Researcher: The target is the chaperone protein TorD from Alteromonadales: MTIAASVSQENEIRASIYWWFATVFTKELDKQQLASYTSGEGAQLLKQLADTAELSSAVTMIKNNLAKLSAFKHPELELAADFCQQFLSDSKVGAPPYASVYLSANKLMFQEPHEKMRALLVSQGLQVDPNFNEPADHLAIQLDYLGNLILREAPAQQQADFINQHLLCWLPLWLDALRKVSKGGFYQGFAELLVGYLKLELSEL

The starting nanobody, numbered sequentially along its chain, is: QLQLVESGGGLVQAGGSMRLSCAASRNIGAPFVGWHRQAPGKQRELVAKIIPFLTSYADSVKGRFTISRDNTKNTVYLQMNSLKVEDTAVYYCAATNYLLGPTYWGQGTQVTVSS

Predicted structure:
């Protein structure tokens, strides 16, 4: 009989998944990371996630895009162009991954969602890496913070409150914008996967 | 405070192998662990890292070095094969919580590769 994973081990896996998502949305993938999704450690993770029915369509979208990318001589450069167009462009032509863009009336960065996240980081003695010059409400920072909450074993209600009040309050709007510009692309697949994963986590917390 | 202590360094002939260990004072808990090295007069450079679910290597060590971790022993390893004189450096273990919080560093272990 296999001994079930402890709560601490389950939390390590959960936190690792959010940190993994953060690495996808922090910056462009290098060749090594991209290759891992085709036949390596990343492919194994995607296969495991696809065992969950709610996540399988997002994994299929990612895999279909990996297959298309294999036809290019420099697939990592194709993805880097997508990253820039989709996430580093303004909200009129892209889907910038900042809560302020979707929650504030002026759709600008550095609004109330940023200030709330900055205050939250200070209250927990956390500070953003000075080499990552982004507002505190950047998706990758919020996902990193959630990983910290999970690993520190914050109460389930606190985790659910953060997901609702800091992530799912804007991520559906972000995903709608991303769908329009990505049109079923690689990063849309990862964003679909992330939003699906967050909703499942809420249902189980 | 997390403390990291490297061991396993020393003198080795070119072409040889060596395994470095990094023992943590408690469960590392950090999602990112890695090995860095610093040769005399040069800046510290990343050699290998484990990010959640993925490993990554500097081009100069791909195929020769392997990073691994054993969470039951709170230990990170660097297996170094086919060593070259250019691999001579002080090797440091590091652990970090990605974009938030501090990076923890070990004190380093000397690796010297003789021809």
């Amino acid at each position: 009989m296999t001994i079930a994973a402890s709560v601490s081990q389950e939390n390590e896996i959960r936190a690792s998944i959010y940190w993994w998502f953060a690495t996808v949305f922090t910056k462009e993938l290098d060749k090594q990371q991209l290759a891992s999704y085709t036949s390596g450690e990343g492919a194994q993770l995607l296969k495991q996630l696809a065992d969950t029915a709610e996540l399988s369509s997002a994994v299929t979208m990612i895999k279909n895009n990996l297959a298309k990318l294999s036809a290019f001589k420099h697939p990592e450069l194709e993805l880097a162009a997508d990253f820039c167009q989709q996430f580093l462009s303004d909200s009129k032509v892209g889907a910038p991954p900042y809560a302020s863009v979707y929650l504030s009336a002026n759709k600008l960065m550095f609004q109330e969602p940023h200030e709330k996240m900055r205050a939250l980081l200070v209250s927990q003695g956390l500070q953003v890496d000075p080499n990552f010059n982004e507002p505190a409400d950047h998706l990758a920072i919020q996902l990193d913070y959630l990983g910290n909450l999970i690993l520190r074993e914050a109460p389930a209600q606190q985790q659910a409150d953060f997901i609702n009040q800091h992530l799912l309050c804007w991520l559906p709007l972000w995903l709608d914008a991303l769908r329009k510009v990505s049109k079923g692309g690689f990063y849309q697949g990862f964003a679909e996967l992330l939003v699906g994963y967050l909703k499942l986590e809420l249902s189980e917390l | 405070q997390l403390q990291l202590v490297e061991s396993g360094g020393g003198l080795v002939q070119a072409g040889g192998s060596m395994r470095l260990s990094c023992a943590a004072s408690r469960n590392i808990g950090a999602p990112f662990v890695g090995w860095h090295r610093q040769a005399p007069g040069k800046q510290r450079e990343l050699v290998a890292k484990i990010i959640p679910f993925l490993t990554s290597y500097a081009d100069s060590v791909k195929g020769r070095f392997t990073i691994s971790r054993d969470n039951t022993k709170n230990t990170v390893y660097l297996q170094m094969n086919s060593l070259k004189v250019e691999d001579t450096a002080v090797y440091y273990c590091a652990a970090t919580n990605y974009l938030l919080g501090p990076t923890y560093w070990g004190q380093g272990t000397q690796v010297t590769v003789s021809s």

Modeller: Every structure and effect on binding here comes from a computational prediction, not a measurement.

Researcher: What does Pro31→Leu + Asn97→Arg do, in the nanobody's CDR1 and CDR3?

Modeller: The variant is predicted to bind much more weakly. Pro31 rests against target Trp19 and Asn97 hydrogen-bonds to target Asn148, but after the replacements no reliable binding arrangement emerges, so neither can be singled out. The starting nanobody remains the parent sequence.

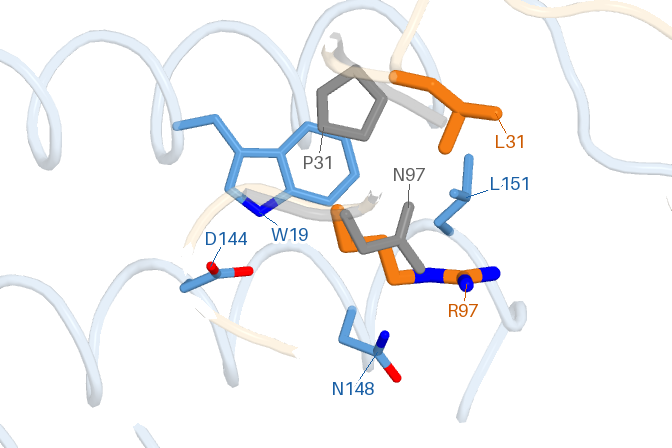
Pro31→Leu + Asn97→Arg near target Trp19 and Asn148, with old side chains gray, new ones orange and target residues blue. Throughout, dashed lines are the polar contacts of just the one model drawn; a bond that most other predictions lack is treated as absent in the text.

Researcher: And Gly29→His + Phe53→Met, in CDR1 and CDR2?

Modeller: The predicted effect is negative. His29 makes fuller contact with target Leu151, but Met53 keeps only target Trp20 and Leu45, losing Ser16 and Ile17. A flexible chain may cover this largely hydrophobic patch less well than a ring.

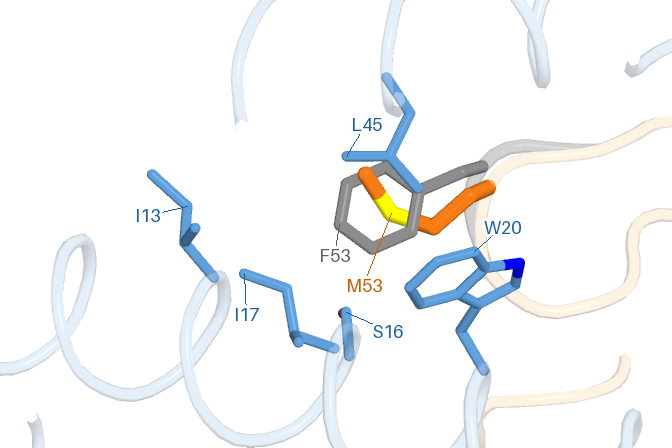
Phe53→Met beside target Ser16, Ile17, Trp20 and Leu45.

Researcher: What about Leu54→Ser + Asn97→Ser, in CDR2 and CDR3?

Modeller: This pair is predicted to bind more tightly and becomes the parent sequence. Where Leu54 lies against target Glu41, Ser54 hydrogen-bonds to target Asp30 and touches Gln33. Ser97 retains the bond to target Asn148, adds one to Asp144 and meets Trp19. Binder Phe53 also trades target Ser16 and Ile17 for Ser36. Small hydroxyl groups seem to suit both polar sites, though their contributions cannot be separated.

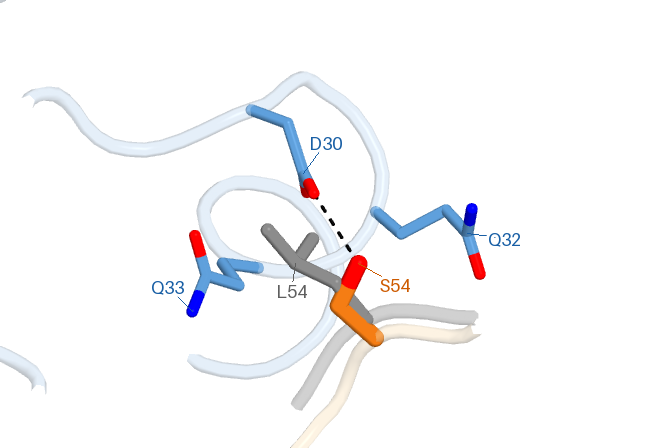
Leu54→Ser near target Asp30 and Gln33, with the old binder overlaid on the new pose.

Researcher: How does Tyr98→Arg in CDR3 fare?

Modeller: It is predicted to be strongly deleterious. Tyrosine lies across target Ala22, Thr23 and Thr26, with its backbone bonded to Asp144. Arginine only grazes that aspartate despite their opposite charges, and binder Ser97 and Leu100 each lose a hydrogen bond. The ring probably helps seat the loop.

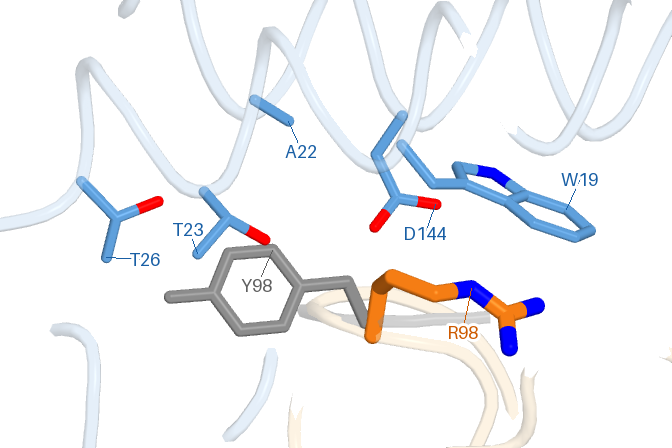
Tyr98→Arg beside target Ala22, Thr23, Thr26 and Asp144.

Researcher: And Gly29→Thr + Phe53→Lys?

Modeller: They are predicted to destabilize the complex greatly. Thr29, like glycine, hardly reaches the target. Lys53 forms a salt bridge with target Glu41 but gives up Gln33, Ser36, Tyr37 and Leu45, while binder Ser54 loses its hydrogen bond. The charge pair apparently cannot repay the lost packing.

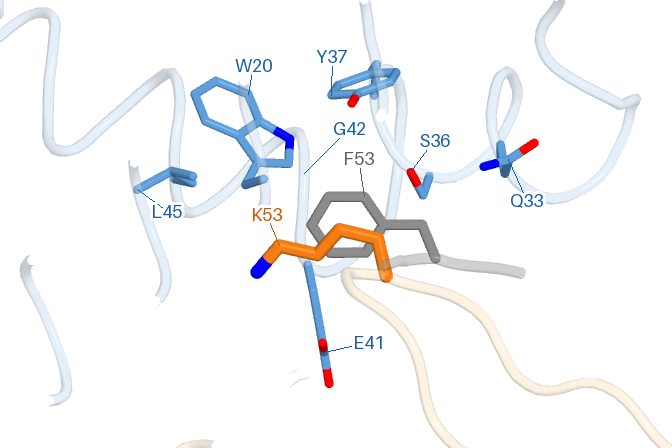
Phe53→Lys among target Trp20, Tyr37, Glu41 and Leu45.

Researcher: What happens with Phe53→Glu + Thr55→Ser, both in CDR2?

Modeller: The predicted effect is strongly negative. Glu53 hydrogen-bonds to target Thr23, Gln33 and Ser36, but loses the ring's contacts with Trp20 and Leu45. Ser55 keeps one of threonine's two bonds to target Gln32. Placing a charge in a partly hydrophobic pocket is a likely cost.

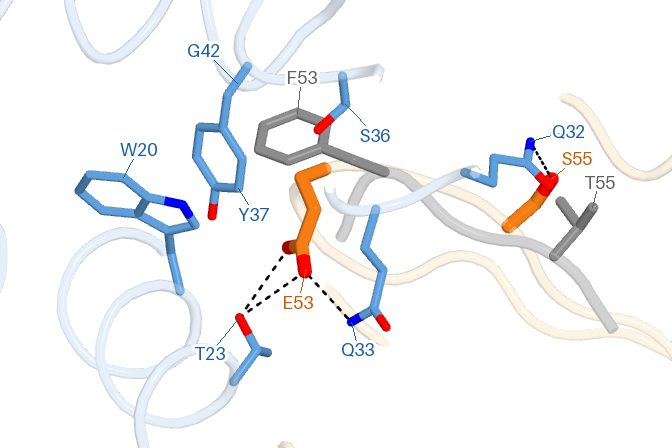
Phe53→Glu + Thr55→Ser near target Thr23, Gln32, Gln33 and Ser36.

Researcher: And Pro52→Ala + Phe53→Leu, in the same loop?

Modeller: This variant is predicted to bind more weakly. Ala52 preserves proline's contacts with target Thr23 and Gln33 but loses Trp20. Leu53 reaches only target Ser36 and Glu41. Both side chains remain nonpolar, so their reduced size may be the problem.

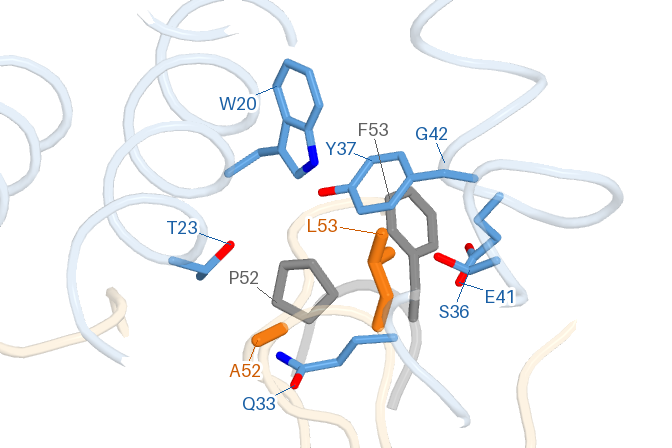
Pro52→Ala + Phe53→Leu near target Trp20, Thr23, Ser36 and Glu41.

Researcher: What does Tyr98→Phe do?

Modeller: It is predicted to be neutral, and the parent sequence keeps tyrosine. Phenylalanine covers the same target residues, Ala22, Thr23 and Thr26, and retains the backbone bond to Asp144. This suggests that the ring matters and the hydroxyl is dispensable.

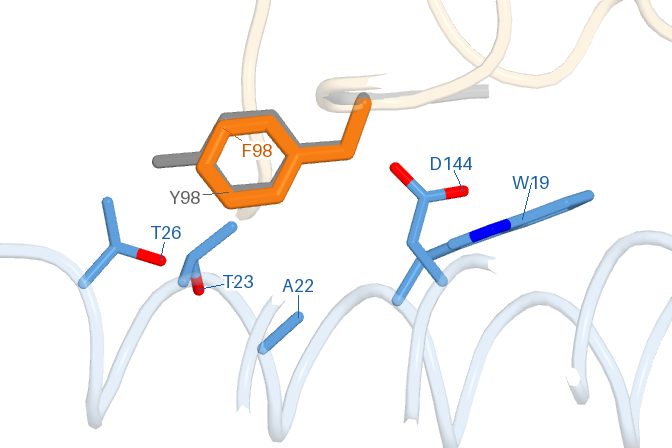
Tyr98→Phe beside target Ala22, Thr23 and Thr26.

Researcher: How about Ser97→Trp + Leu99→Arg, in CDR3?

Modeller: Together they are predicted to be deleterious. Arg99 keeps leucine's contacts with target Asp129 and Phe132, loses Ala140, and gains a salt bridge to Asp144 and a hydrogen bond to Thr26. Trp97 leans on target Trp19 and Asn148 without either of serine's hydrogen bonds, and CDR2 contacts rearrange. Those changes may outweigh the new bonds.

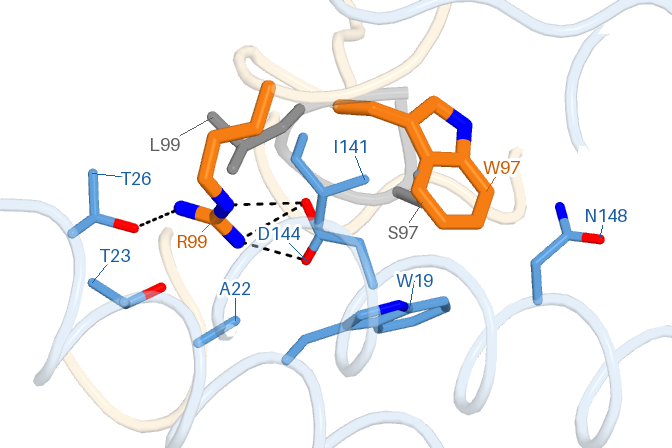
Ser97→Trp + Leu99→Arg near target Trp19, Thr26, Asp144 and Asn148.

Researcher: And Phe53→Lys + Ser97→His?

Modeller: The variant is predicted to bind far more weakly, and the nanobody shifts position. Lys53 still reaches target Trp20, Glu41 and Leu45, but no longer Gln33, Tyr37 or Gly42. His97 merely brushes target Asp144 and Asn148, serine's bonding partners. Either replacement could be responsible.

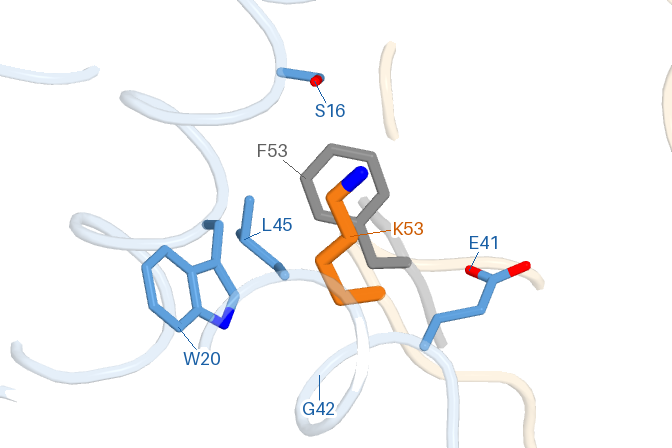
Phe53→Lys near target Trp20, Glu41 and Leu45, with the old binder overlaid on the new pose.

Researcher: What about Pro31→Leu alone?

Modeller: It is predicted to stabilize the complex and joins the parent sequence. Leu31 keeps proline's contact with target Trp19 and also reaches Ile3, plausibly extending the hydrophobic interface. Nearby, binder Arg26 gains a hydrogen bond to the backbone of target Ala4, and binder Asn27 gains one to target Glu12. This casts suspicion on Arg97 in the earlier pairing, although the parent sequence differs.

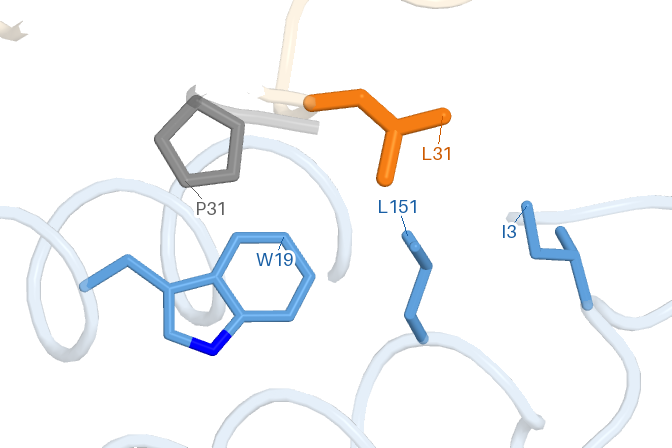
Pro31→Leu near target Ile3 and Trp19, with the old binder overlaid on the new pose.

Researcher: How does Asn27→His + Ser97→Lys compare?

Modeller: Its predicted effect is negative. In CDR1, His27 preserves the bond to target Glu12. Lys97 loses serine's hydrogen bonds and brings a positive charge close to target Arg152, so it is the likelier cause. Binder Leu31 also parts from target Trp19.

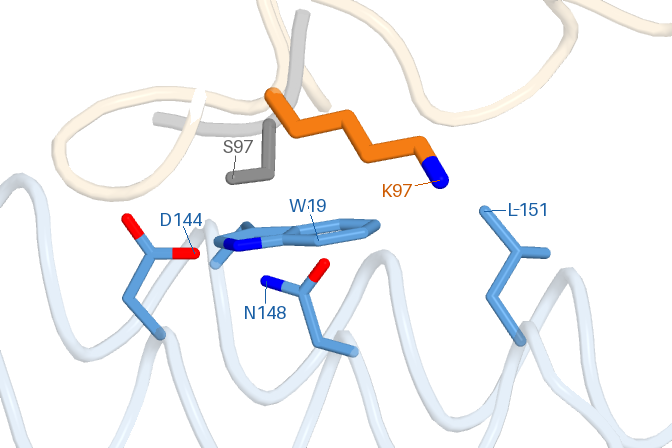
Ser97→Lys beside target Trp19, Asp144 and Asn148.

Researcher: And Ser54→Ala?

Modeller: Alanine is predicted to be deleterious. Without the hydroxyl, the bond to target Asp30 disappears and contact with Gln33 becomes marginal. Binder Pro52 also loses its backbone bond to that glutamine, suggesting that serine helps position CDR2.

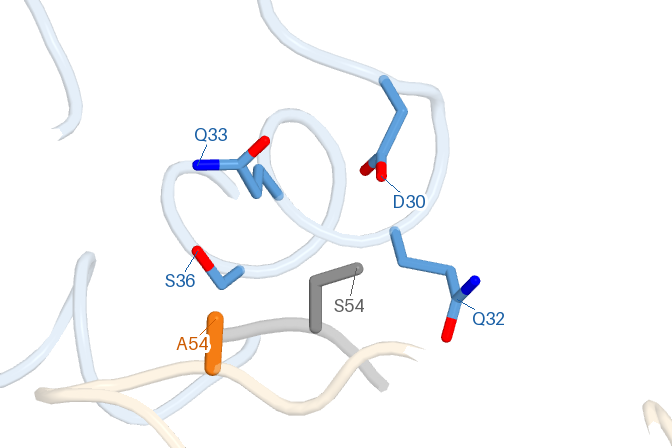
Ser54→Ala near target Asp30, Gln33 and Ser36.

Researcher: What comes of Phe53→Leu + Tyr98→Phe?

Modeller: The pair is predicted to bind more weakly. Phe98 keeps tyrosine's contacts and adds target Trp19, whereas Leu53 gains target Gln33 but loses Trp20 and Leu45. Since Tyr98→Phe alone is predicted to be neutral in an earlier parent sequence, the cost probably lies with Leu53.

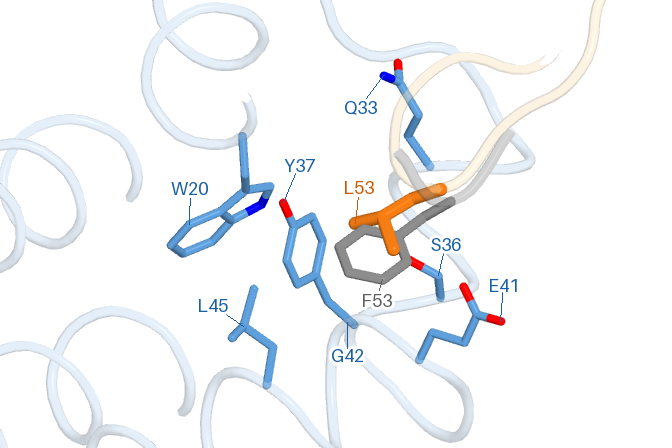
Phe53→Leu among target Trp20, Gln33, Tyr37 and Leu45.

Researcher: And Thr55→Ile?

Modeller: It is predicted to destabilize the complex. Threonine's backbone hydrogen-bonds to target Gln32, which isoleucine scarcely meets, and binder Pro52 loses its bond to target Gln33. Because these are backbone bonds, the bulkier side chain may act by nudging the loop, despite some new packing elsewhere.

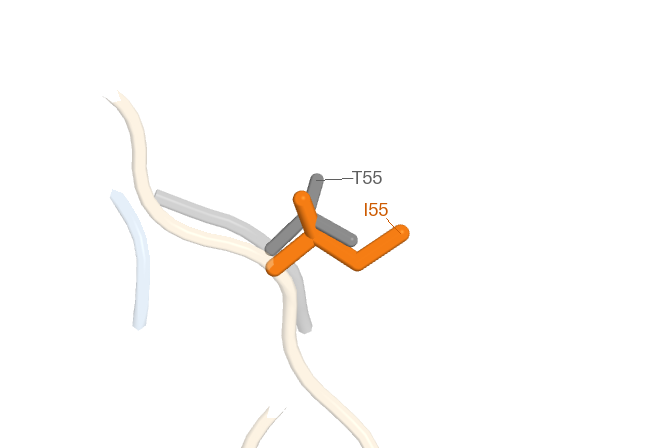
Thr55→Ile, with the old binder overlaid on the new pose and no target residue close enough to draw.

Researcher: What about Tyr104→Phe, in CDR3?

Modeller: The predicted effect is neutral, so tyrosine stays. Its contact with target Ile3 disappears, as does the bond from binder Arg26 to target Ala4. Both seem to contribute little.

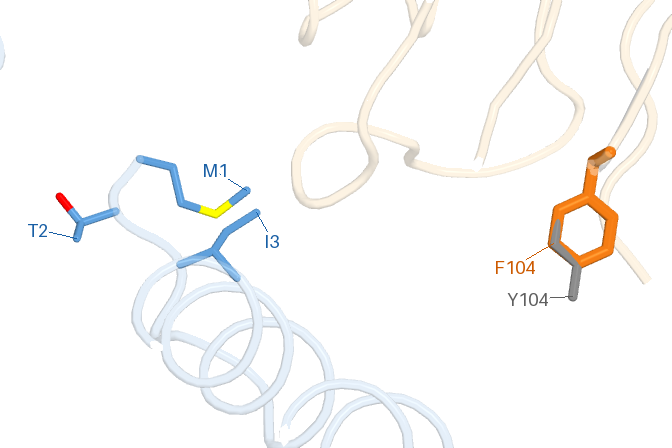
Tyr104→Phe near target Met1, Thr2 and Ile3.

Researcher: And Ser54→Gly?

Modeller: This variant is predicted to bind much more weakly. Glycine holds neither target Asp30 nor Gln33, and binder Pro52 again loses its backbone bond. The contacts hardly explain why it fares worse than alanine, but added loop flexibility might.

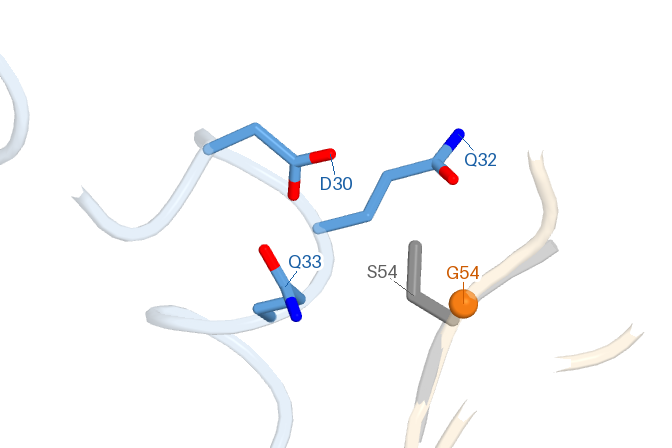
Ser54→Gly near target Asp30, Gln32 and Gln33.

Researcher: What does Phe53→Asn + Leu100→Ile do?

Modeller: It is predicted to be strongly deleterious. In CDR3, Ile100 keeps most of leucine's contacts, exchanging target Leu126 for Asn148. Asn53 is left with target Ser36 and a backbone bond to Glu41, and binder Arg26 and Asn27 lose their hydrogen bonds. The missing ring is the likelier cause, though isoleucine is never tested alone.

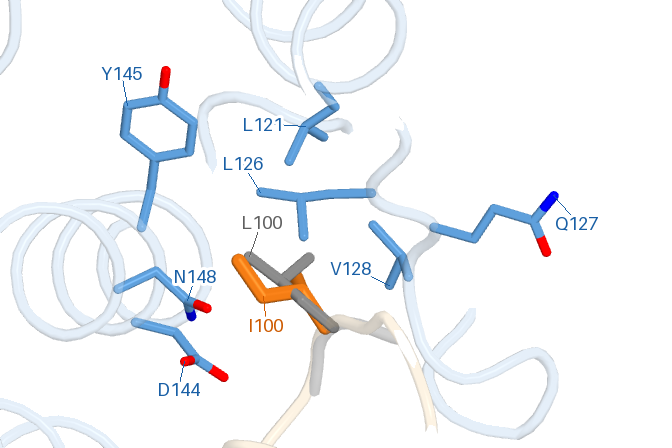
Leu100→Ile among target Leu121, Leu126, Val128 and Tyr145.

Researcher: Which sequence is best overall?

Modeller: The one carrying Pro31→Leu + Leu54→Ser + Asn97→Ser. It is predicted to bind much more tightly than the starting nanobody, with moderate confidence in the modelled interface.

Its sequence is: QLQLVESGGGLVQAGGSMRLSCAASRNIGALFVGWHRQAPGKQRELVAKIIPFSTSYADSVKGRFTISRDNTKNTVYLQMNSLKVEDTAVYYCAATSYLLGPTYWGQGTQVTVSS

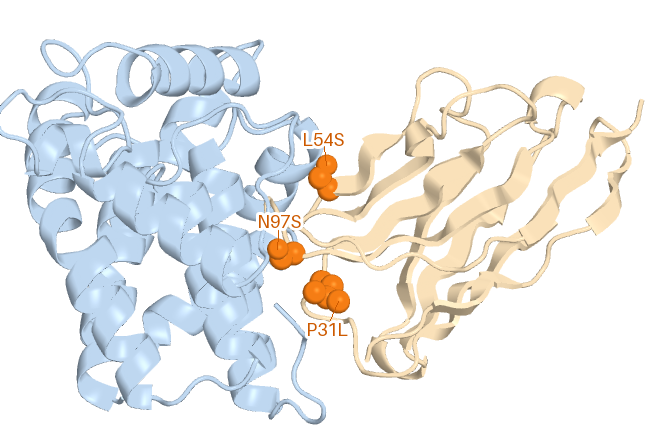
The final complex, with the target pale blue, the binder pale orange and side chains that differ from the start as orange spheres.

Researcher: What does this target want from a binder?

Modeller: The predictions favor two aromatic anchors: phenylalanine at binder position 53, against target Trp20, Tyr37 and Leu45, and tyrosine or phenylalanine at 98, across target Ala22, Thr23 and Thr26. They favor small hydrogen-bonding side chains nearby, with serine at 54 facing target Asp30, serine at 97 facing target Asp144 and Asn148, and threonine over isoleucine at 55. Leucine at 31 suits target Ile3 and Trp19.

Binder Leu99 and Leu100 supply further hydrophobic contact, and the backbone from 99 to 101 bonds to target Asp129, Asp144 and Gln127, though no variant isolates these positions.

The predictions argue against arginine at 98 and against removing the hydroxyl at 54. They also disfavor charged or nonaromatic residues at 53 and bulky or positive ones at 97, although that evidence comes from paired replacements. A new salt bridge is no assurance of tighter predicted binding when packing or hydrogen bonds are lost along with it.